Nanobody mutants against a Loktanella PAS domain protein

The target is a PAS domain S-box-containing protein from Loktanella, possibly a single domain of it: MTQLNMTEVAKRLDGANIPLTIADATRPDMPLCYVNPAFCTATGYDSEQVIGKNCRFLQGDLDNDTARLKMRRGLAQRTGFQVVFRNKRADGSTFDNLVIIEPLTDAEGELLYVVGSQFVLKDGMQAEQTNSAGQGIVREIDKLLQLNERLRATSRQALARSMAASVKLWLER

The starting nanobody, numbered sequentially along its chain, is the first template: EVQLVESGGGVVQPGGSLRLSCVASRITVSDHDMAWYRQTPGNQRDWLATIYSDGEIVYADSVKGRFTVSRDNAKNTVYLQMNSLRPEDTALYYCRDEQEAYWGQGTLVTVSS

Predicted complex (target, then binder):
Amino acid sequence: MTQLNMTEVAKRLDGANIPLTIADATRPDMPLCYVNPAFCTATGYDSEQVIGKNCRFLQGDLDNDTARLKMRRGLAQRTGFQVVFRNKRADGSTFDNLVIIEPLTDAEGELLYVVGSQFVLKDGMQAEQTNSAGQGIVREIDKLLQLNERLRATSRQALARSMAASVKLWLER
Amino acid sequence: EVQLVESGGGVVQPGGSLRLSCVASRITVSDHDMAWYRQTPGNQRDWLATIYSDGEIVYADSVKGRFTVSRDNAKNTVYLQMNSLRPEDTALYYCRDEQEAYWGQGTLVTVSS
Repeated sequence: MTQLNMTEVAKRLDGANIPLTIADATRPDMPLCYVNPAFCTATGYDSEQVIGKNCRFLQGDLDNDTARLKMRRGLAQRTGFQVVFRNKRADGSTFDNLVIIEPLTDAEGELLYVVGSQFVLKDGMQAEQTNSAGQGIVREIDKLLQLNERLRATSRQALARSMAASVKLWLER
Repeated sequence: EVQLVESGGGVVQPGGSLRLSCVASRITVSDHDMAWYRQTPGNQRDWLATIYSDGEIVYADSVKGRFTVSRDNAKNTVYLQMNSLRPEDTALYYCRDEQEAYWGQGTLVTVSS
């Protein structure tokens, strides 16, 4: 089984204060399979409006060409990365969204899930300050993957090869 | 079913150039995201570059500036132009259809003096 248990995902992640998304990379166009309440609050969308869609819906007609290139390159490399998108809320207001992306792969390197942590950028906020908040989210997702031994083994291998290797080593204890 | 056939590999001296070809059948390469990978024995395949169906191209840092991807839609072929080759570029090179997760058979490139 290569599927996350969404009941267990919700139990662990619904209470997080950071907007979170999980996309299913095993399906065409990487549709969202999970968003938490913090995401819904930050964007103004209900989960029913967004599950099954690629997260690009947040971009609308805003100019994100450079960010889209960075997303494509980062996903192709299967490494953790961050990218800033210009996004639009359900009410039409815009914001800059720092998204920390953690790809999760199987043992063969095939992409299974893409985890996104979103941070609304404000005056004086810097990207490096938000990177450490994303580390906590990777730990929570890796704990959920312990409930699926195949995904757990794959996540540890992927994290050891990526910038999140510390999270995998922390879980091996 | 999808078939991808790589060719153009061979032996070349450091600093040399090669052009690899990936001829596709049963798909139209311009409708798919097509990628090049390489592999050395005992290691995972390394991603090198992707040409997306919309024409956008991305490269891995290790090959940016030395390798160029292109495609010829009339010949249903994707190319990898490799310049300034180094001994560490020695590998089996594969093309892949990213939507269908199909791999070609690979073509061997050896860079040695």

All structures and binding outcomes here are computed, not measured.

1. The first mutant carries Y52R, V58L and Y59L, all in the binder's CDR2. Tyr52 lies against target Arg72 and hydrogen-bonds to its backbone, Val58 rests on target Leu69 and Arg73, and the Tyr59 backbone hydrogen-bonds to Arg73. Computed against the template, the mutant is strongly negative for binding. No reliable pose emerges. Placing an arginine beside this arginine-rich helix may cause repulsion, though the replacements cannot be judged separately.

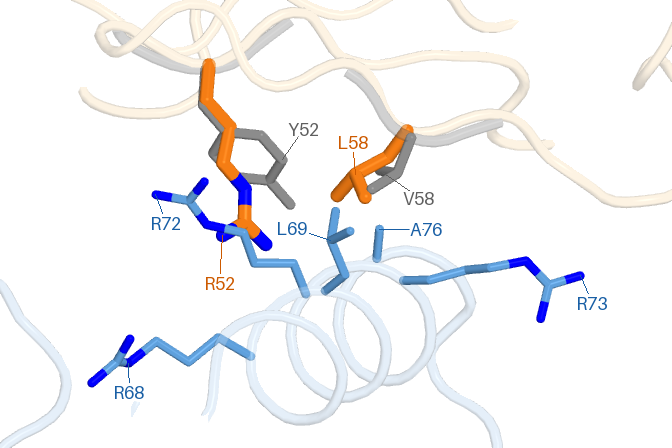
Y52R and V58L laid onto the template's pose near Leu69, Arg72 and Arg73, with old side chains gray, new ones orange and target residues blue. The close-ups each come from a single predicted structure, whose polar contacts are dashed; only those that persist from model to model count as bonds in the text.

2. Y52P and D54A replace the tyrosine on target Arg72 and the CDR2 aspartate that forms a salt bridge with it. With these introduced, predicted affinity falls sharply, and the binder's position becomes uncertain. The likely cost is losing both a ring and a countercharge at Arg72; proline may also distort the loop.

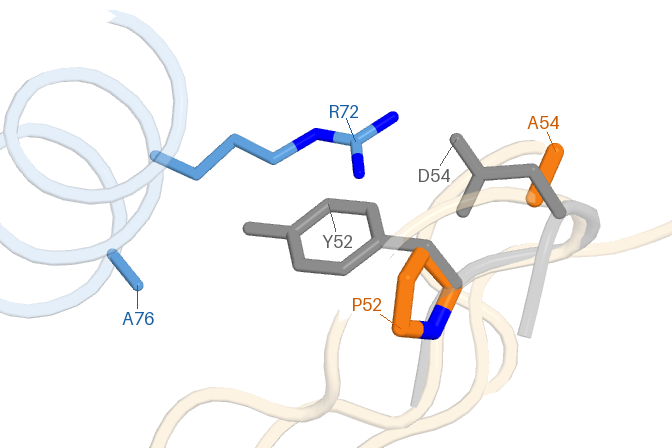
Y52P and D54A on the template's pose, beside target Arg72 and Ala76.

3. Next come Y52F, I57T and Q99D. Binder Tyr52 contacts target Arg72, Ile57 only grazes target Leu69, and Gln99 in CDR3 has no lasting partner. The combination likely makes a much looser binder than the template. Phenylalanine keeps the ring and the other sites contribute little contact, so without a dependable pose the size of the drop is unexplained.

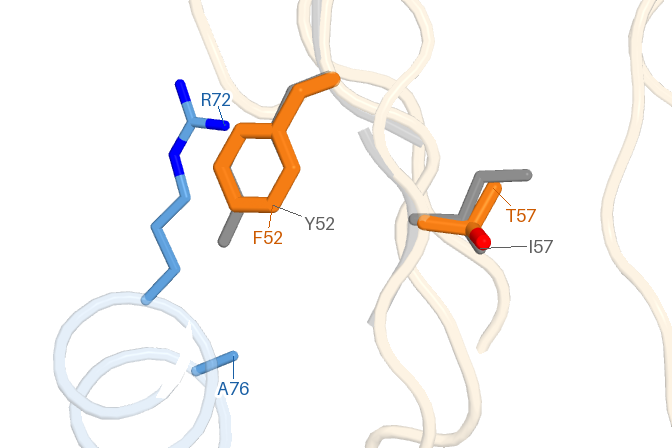
Y52F and I57T overlaid on the template's pose near target Arg72 and Ala76.

4. E56R and V58I alter two CDR2 residues that rest on target Leu69. Glu56 also lies along target Arg72 and pairs with its charge, while Val58 touches Arg73. The computed outcome is strongly negative for binding, with no settled placement. Reversing the charge at 56 plausibly turns attraction into repulsion, although the larger isoleucine may contribute.

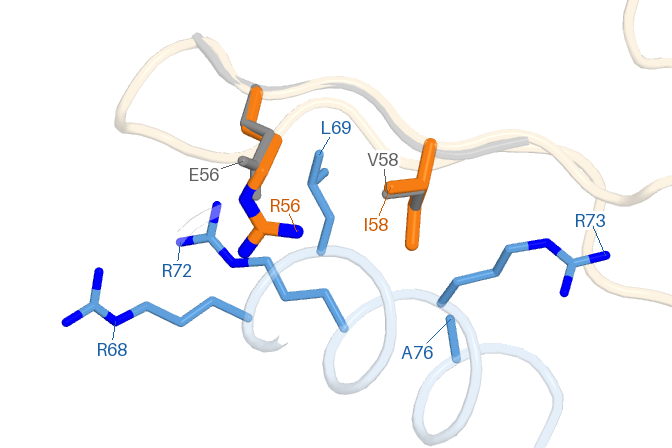
E56R and V58I on the template's pose, with target Arg68, Leu69, Arg72 and Arg73.

5. Y52I and D54G exchange the binder's ring and acid at target Arg72 for a branched aliphatic residue and a glycine. With this pair introduced, modelled affinity drops steeply, and the pose is unreliable. Isoleucine lacks a flat face for the arginine to lie against and glycine cannot form a salt bridge, either of which could matter.

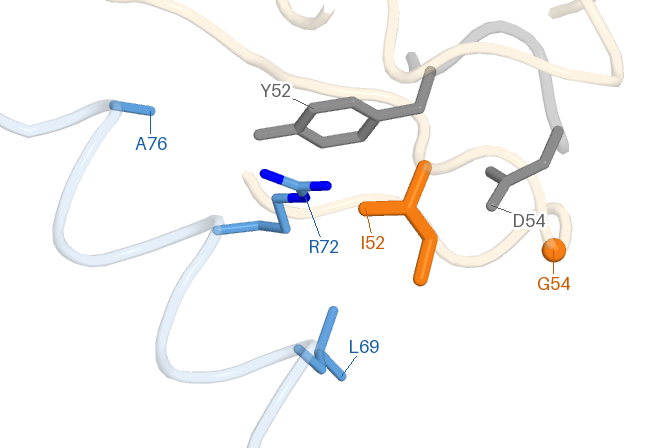
Y52I and D54G beside target Leu69, Arg72 and Ala76.

6. D54S and Y59D act on the binder's salt bridge to target Arg72 and the residue whose backbone bonds to Arg73. They likely make the binder far looser, and no clear binding mode appears. Net charge is unchanged, which suggests that the placement of the acid matters, or that position 59 needs its ring.

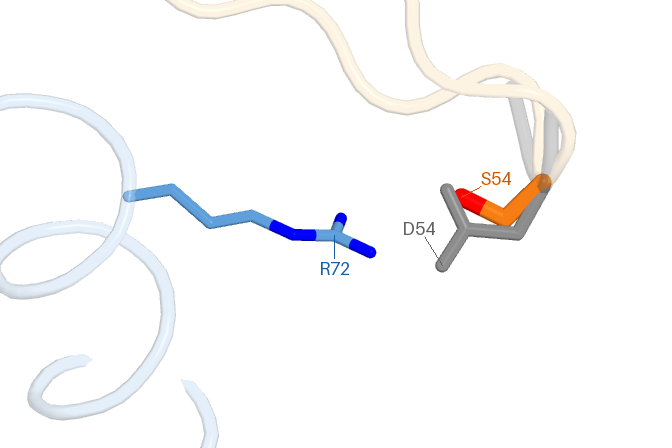
D54S laid onto the template's pose next to target Arg72.

7. This mutant combines Y52F, E56I and R96N. Binder Tyr52 and Glu56 both engage target Arg72. Arg96, in CDR3, pairs with target Glu110 but sits near the like charge of Arg78. Against the template, the computed result is heavily negative for binding, and the model cannot place the binder with confidence. Any relief near Arg78 is probably outweighed by removing charge pairs at both the helix and the loop.

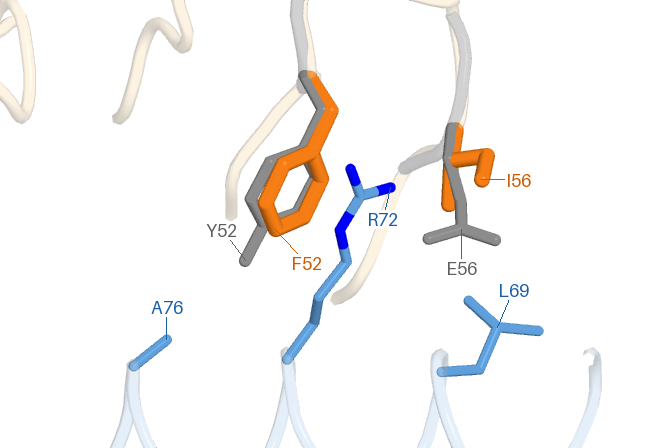
Y52F and E56I on the template's pose near target Leu69, Arg72 and Ala76.

8. Y52K, E56D and I57L change the binder's two contacts with target Arg72 at 52 and 56, along with its faint touch on Leu69 at 57. With all three introduced, expected affinity falls a long way, leaving no trustworthy pose. Lysine beside Arg72 is the natural suspect, since the other replacements preserve their chemistry, but it is not isolated.

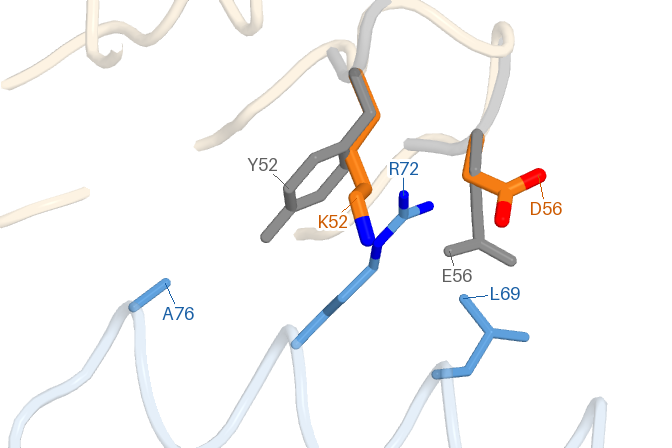
Y52K and E56D overlaid on the template's pose beside target Leu69, Arg72 and Ala76.

9. D54N, V58S and R96H replace the binder's partners for target Arg72, for Leu69 and Arg73, and for Glu110, respectively. The set likely gives a much looser binder, with its docking unresolved. Neutral asparagine and mostly neutral histidine are poor substitutes in salt bridges, and serine offers less nonpolar surface, so the damage may be shared.

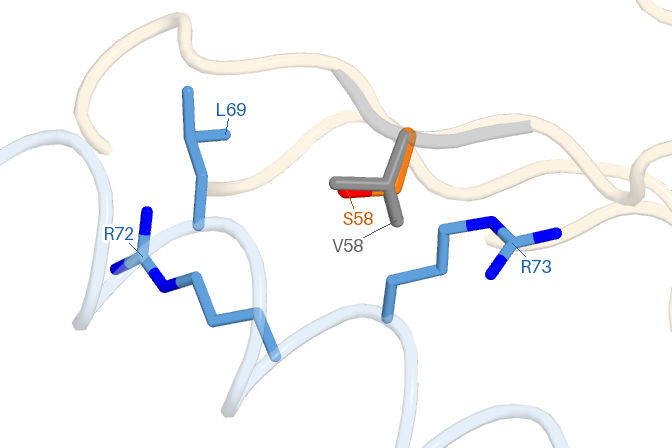
V58S on the template's pose among target Leu69, Arg72 and Arg73.

10. Y52W enlarges the binder's ring on target Arg72, and A101R replaces a CDR3 alanine with no persistent target contact. Computed against the template, the pair is strongly positive for binding. Trp52 still lies on Arg72, though without the hydrogen bond. Arg101 reaches the target's loops, forming a salt bridge with Glu110 and hydrogen bonds to the backbones of Ala25 and Leu111. This new anchor probably explains the gain, although tryptophan may help. The mutant becomes the template.

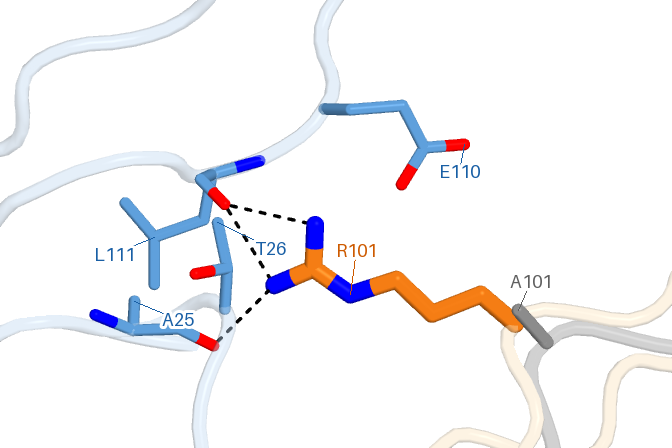
A101R with target Ala25, Thr26, Glu110 and Leu111.

11. W52Q and V58Q put glutamines where the binder's Trp52 covers target Arg72 and Val58 meets Leu69 and Arg73. With them introduced, predicted affinity falls sharply, and no firm pose is found. Flexible polar side chains probably fit the nonpolar parts of this helix poorly, and Arg101 does not make up for them.

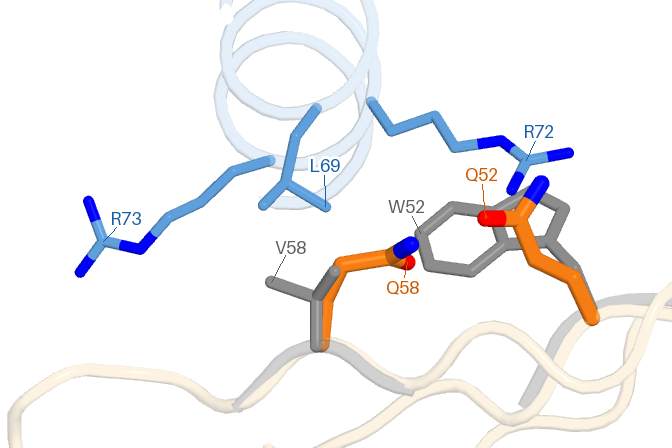
W52Q and V58Q laid onto the template's pose near target Leu69, Arg72 and Arg73.

12. W52Y returns tyrosine to the ring position on target Arg72, while R101S replaces the binder arginine that contacts Ala25, Glu110 and Leu111. These likely make a far looser binder than the template, and its placement is doubtful. Serine is too short and uncharged to reproduce the loop contacts. The mutant is nearly the starting sequence, so it undoes both changes behind the earlier gain.

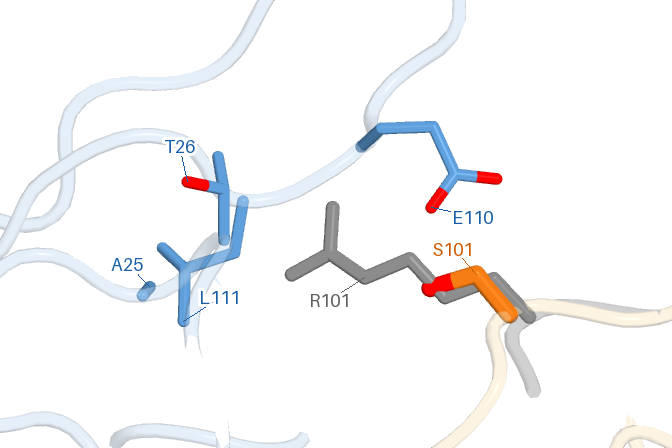
R101S beside target Ala25, Thr26, Glu110 and Leu111.

13. W52Y now accompanies D54H, changing both the binder's ring on target Arg72 and an acid paired with it. The computed outcome is strongly negative for binding, without a credible pose. Tyrosine sat well at 52 in the starting design, so the loss of negative charge at 54 is the likelier cause.

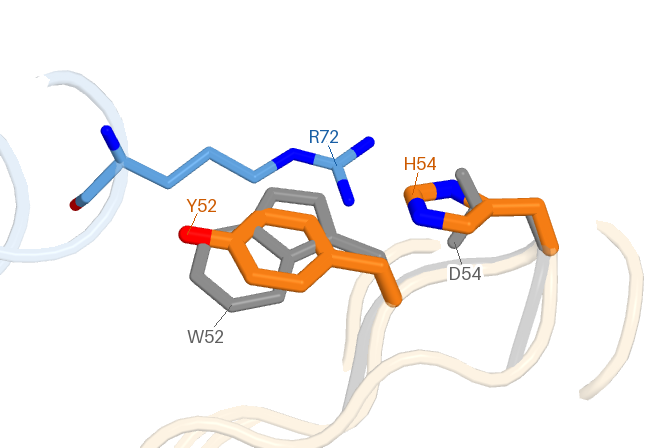
W52Y and D54H on the template's pose next to target Arg72.

14. W52Y, E56D and Y59F all fall in CDR2. Trp52 rests on target Arg72, Glu56 contacts Leu69 and pairs with Arg72, and Tyr59 only brushes Arg73 in this template. With these introduced, predicted affinity rises. Tyr52 regains the hydrogen bond to the Arg72 backbone, and the Phe59 backbone bonds to Arg73. Asp56 stays on Leu69 and bridges both Arg68 and Arg72. The gain may reflect a better seating of CDR2 on the helix, but no replacement earns sole credit. This mutant is the new template, with Arg101 retained.

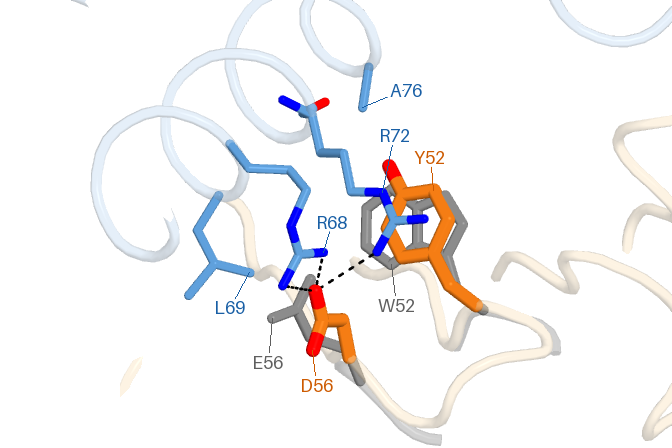
E56D and W52Y with target Arg68, Leu69, Arg72 and Ala76.

15. The next replacements are D54E, F59A and R101Y. Binder Asp54 now pairs with target Arg68 as well as Arg72, Phe59 bonds to Arg73 through its backbone, and Arg101 holds the target's loops. The mutant is likely a much looser binder, and no convincing pose results. Tyrosine cannot form the salt bridge to Glu110; the longer acid and the missing ring at 59 may add to the loss.

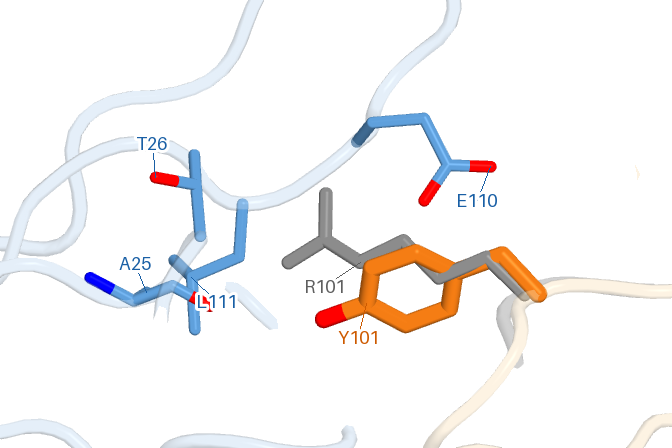
R101Y overlaid on the template's pose near target Ala25, Thr26, Glu110 and Leu111.

16. Y52T and D56E replace the binder's tyrosine on target Arg72 and the aspartate that touches Leu69 and bridges Arg68 and Arg72. Computed against the template, they are heavily negative for binding, and the pose is indeterminate. Earlier templates accommodated Glu56, so suspicion falls mainly on threonine, which is probably too small to cover Arg72.

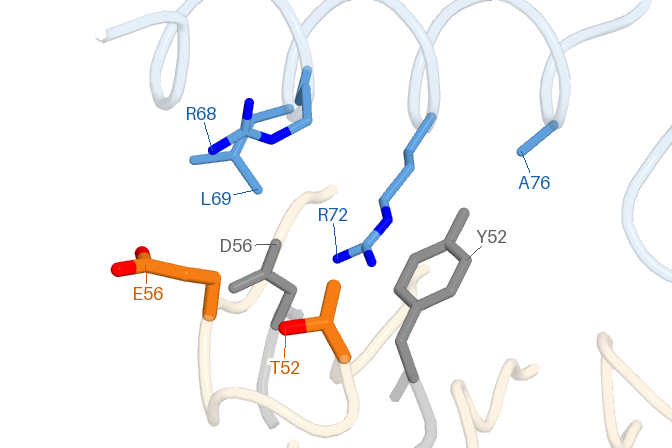
Y52T and D56E beside target Arg68, Leu69, Arg72 and Ala76.

17. Y52F, V58L and F59L alter the binder's ring on target Arg72, the valine resting on Arg73, and the residue whose backbone bonds to Arg73. With them introduced, modelled affinity drops steeply. Phe52 keeps the packing but lacks the hydrogen bond, Leu58 touches both arginines, and Leu59 keeps the backbone bond. Elsewhere, binder Asp56 loses Arg68 and Leu69, Lys64 approaches the like charge of Arg73, and Trp103 gains a hydrogen bond to Glu110. The bulkier Leu58 may shift CDR2 on the helix. The missing hydrogen bond at 52 is a doubtful explanation alone, since Trp52 also lacked it.

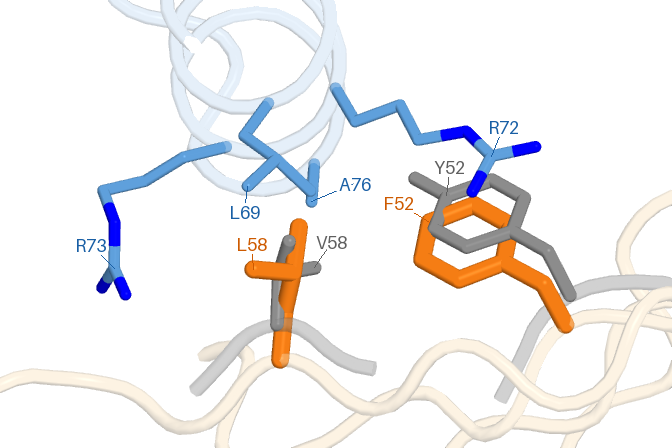
V58L and Y52F with target Leu69, Arg72, Arg73 and Ala76.

18. D56E lengthens the binder acid facing target Arg68, Leu69 and Arg72, and R101A shortens the arginine that contacts Ala25, Glu110 and Leu111. Together they likely make a far looser binder. Glu56 keeps both salt bridges and lies on Leu69 and Arg72, whereas Ala101 makes no lasting contact. Binder Trp103 picks up a hydrogen bond to Glu110, apparently too little to compensate. With the contacts at 56 preserved, losing Arg101 is the probable cause.

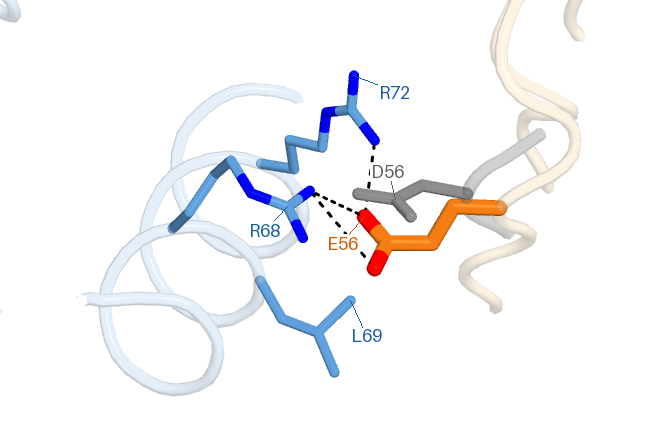
D56E beside target Arg68, Leu69 and Arg72.

The best design is mutant 14, which differs from the start by E56D, Y59F and A101R. It is predicted to bind far better than the start, with a confidently modelled interface: EVQLVESGGGVVQPGGSLRLSCVASRITVSDHDMAWYRQTPGNQRDWLATIYSDGDIVFADSVKGRFTVSRDNAKNTVYLQMNSLRPEDTALYYCRDEQERYWGQGTLVTVSS

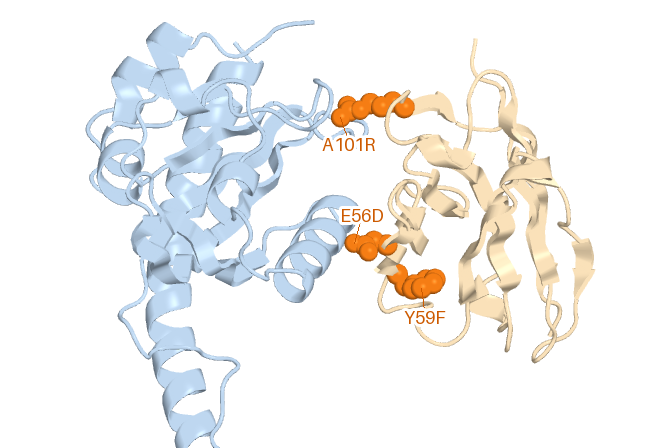
The final complex, with the target pale blue, the binder pale orange and side chains that differ from the start as orange spheres.

The predictions favor a binder that holds both the target's basic helix and its nearby loops. At the helix, they favor acids at binder positions 54 and 56 for target Arg68 and Arg72, with aspartate at both in the best design. Position 52 suits tyrosine or tryptophan against Arg72, and 58 suits a compact valine against Arg73. Position 59 bonds to Arg73 through its backbone and is aromatic in every template.

At the loops, the predictions favor arginine at binder position 101, which pairs with target Glu110 and reaches the backbones of Ala25 and Leu111. Binder Arg96 also pairs with Glu110, despite its closeness to target Arg78. The framework, never varied, completes the interface: binder Trp47 lies on target Arg73, Ala76 and Gln77, Asp61 pairs with Arg73, Tyr37 hydrogen-bonds to Arg78, and Gln44 to the Ala107 backbone.

The predictions argue against positive charge at 52 or 56, nonaromatic residues at 52, neutralizing the CDR2 acids, larger or polar residues at 58, and removing either CDR3 arginine. Every mutant carries several replacements, so these preferences remain inferences from combinations.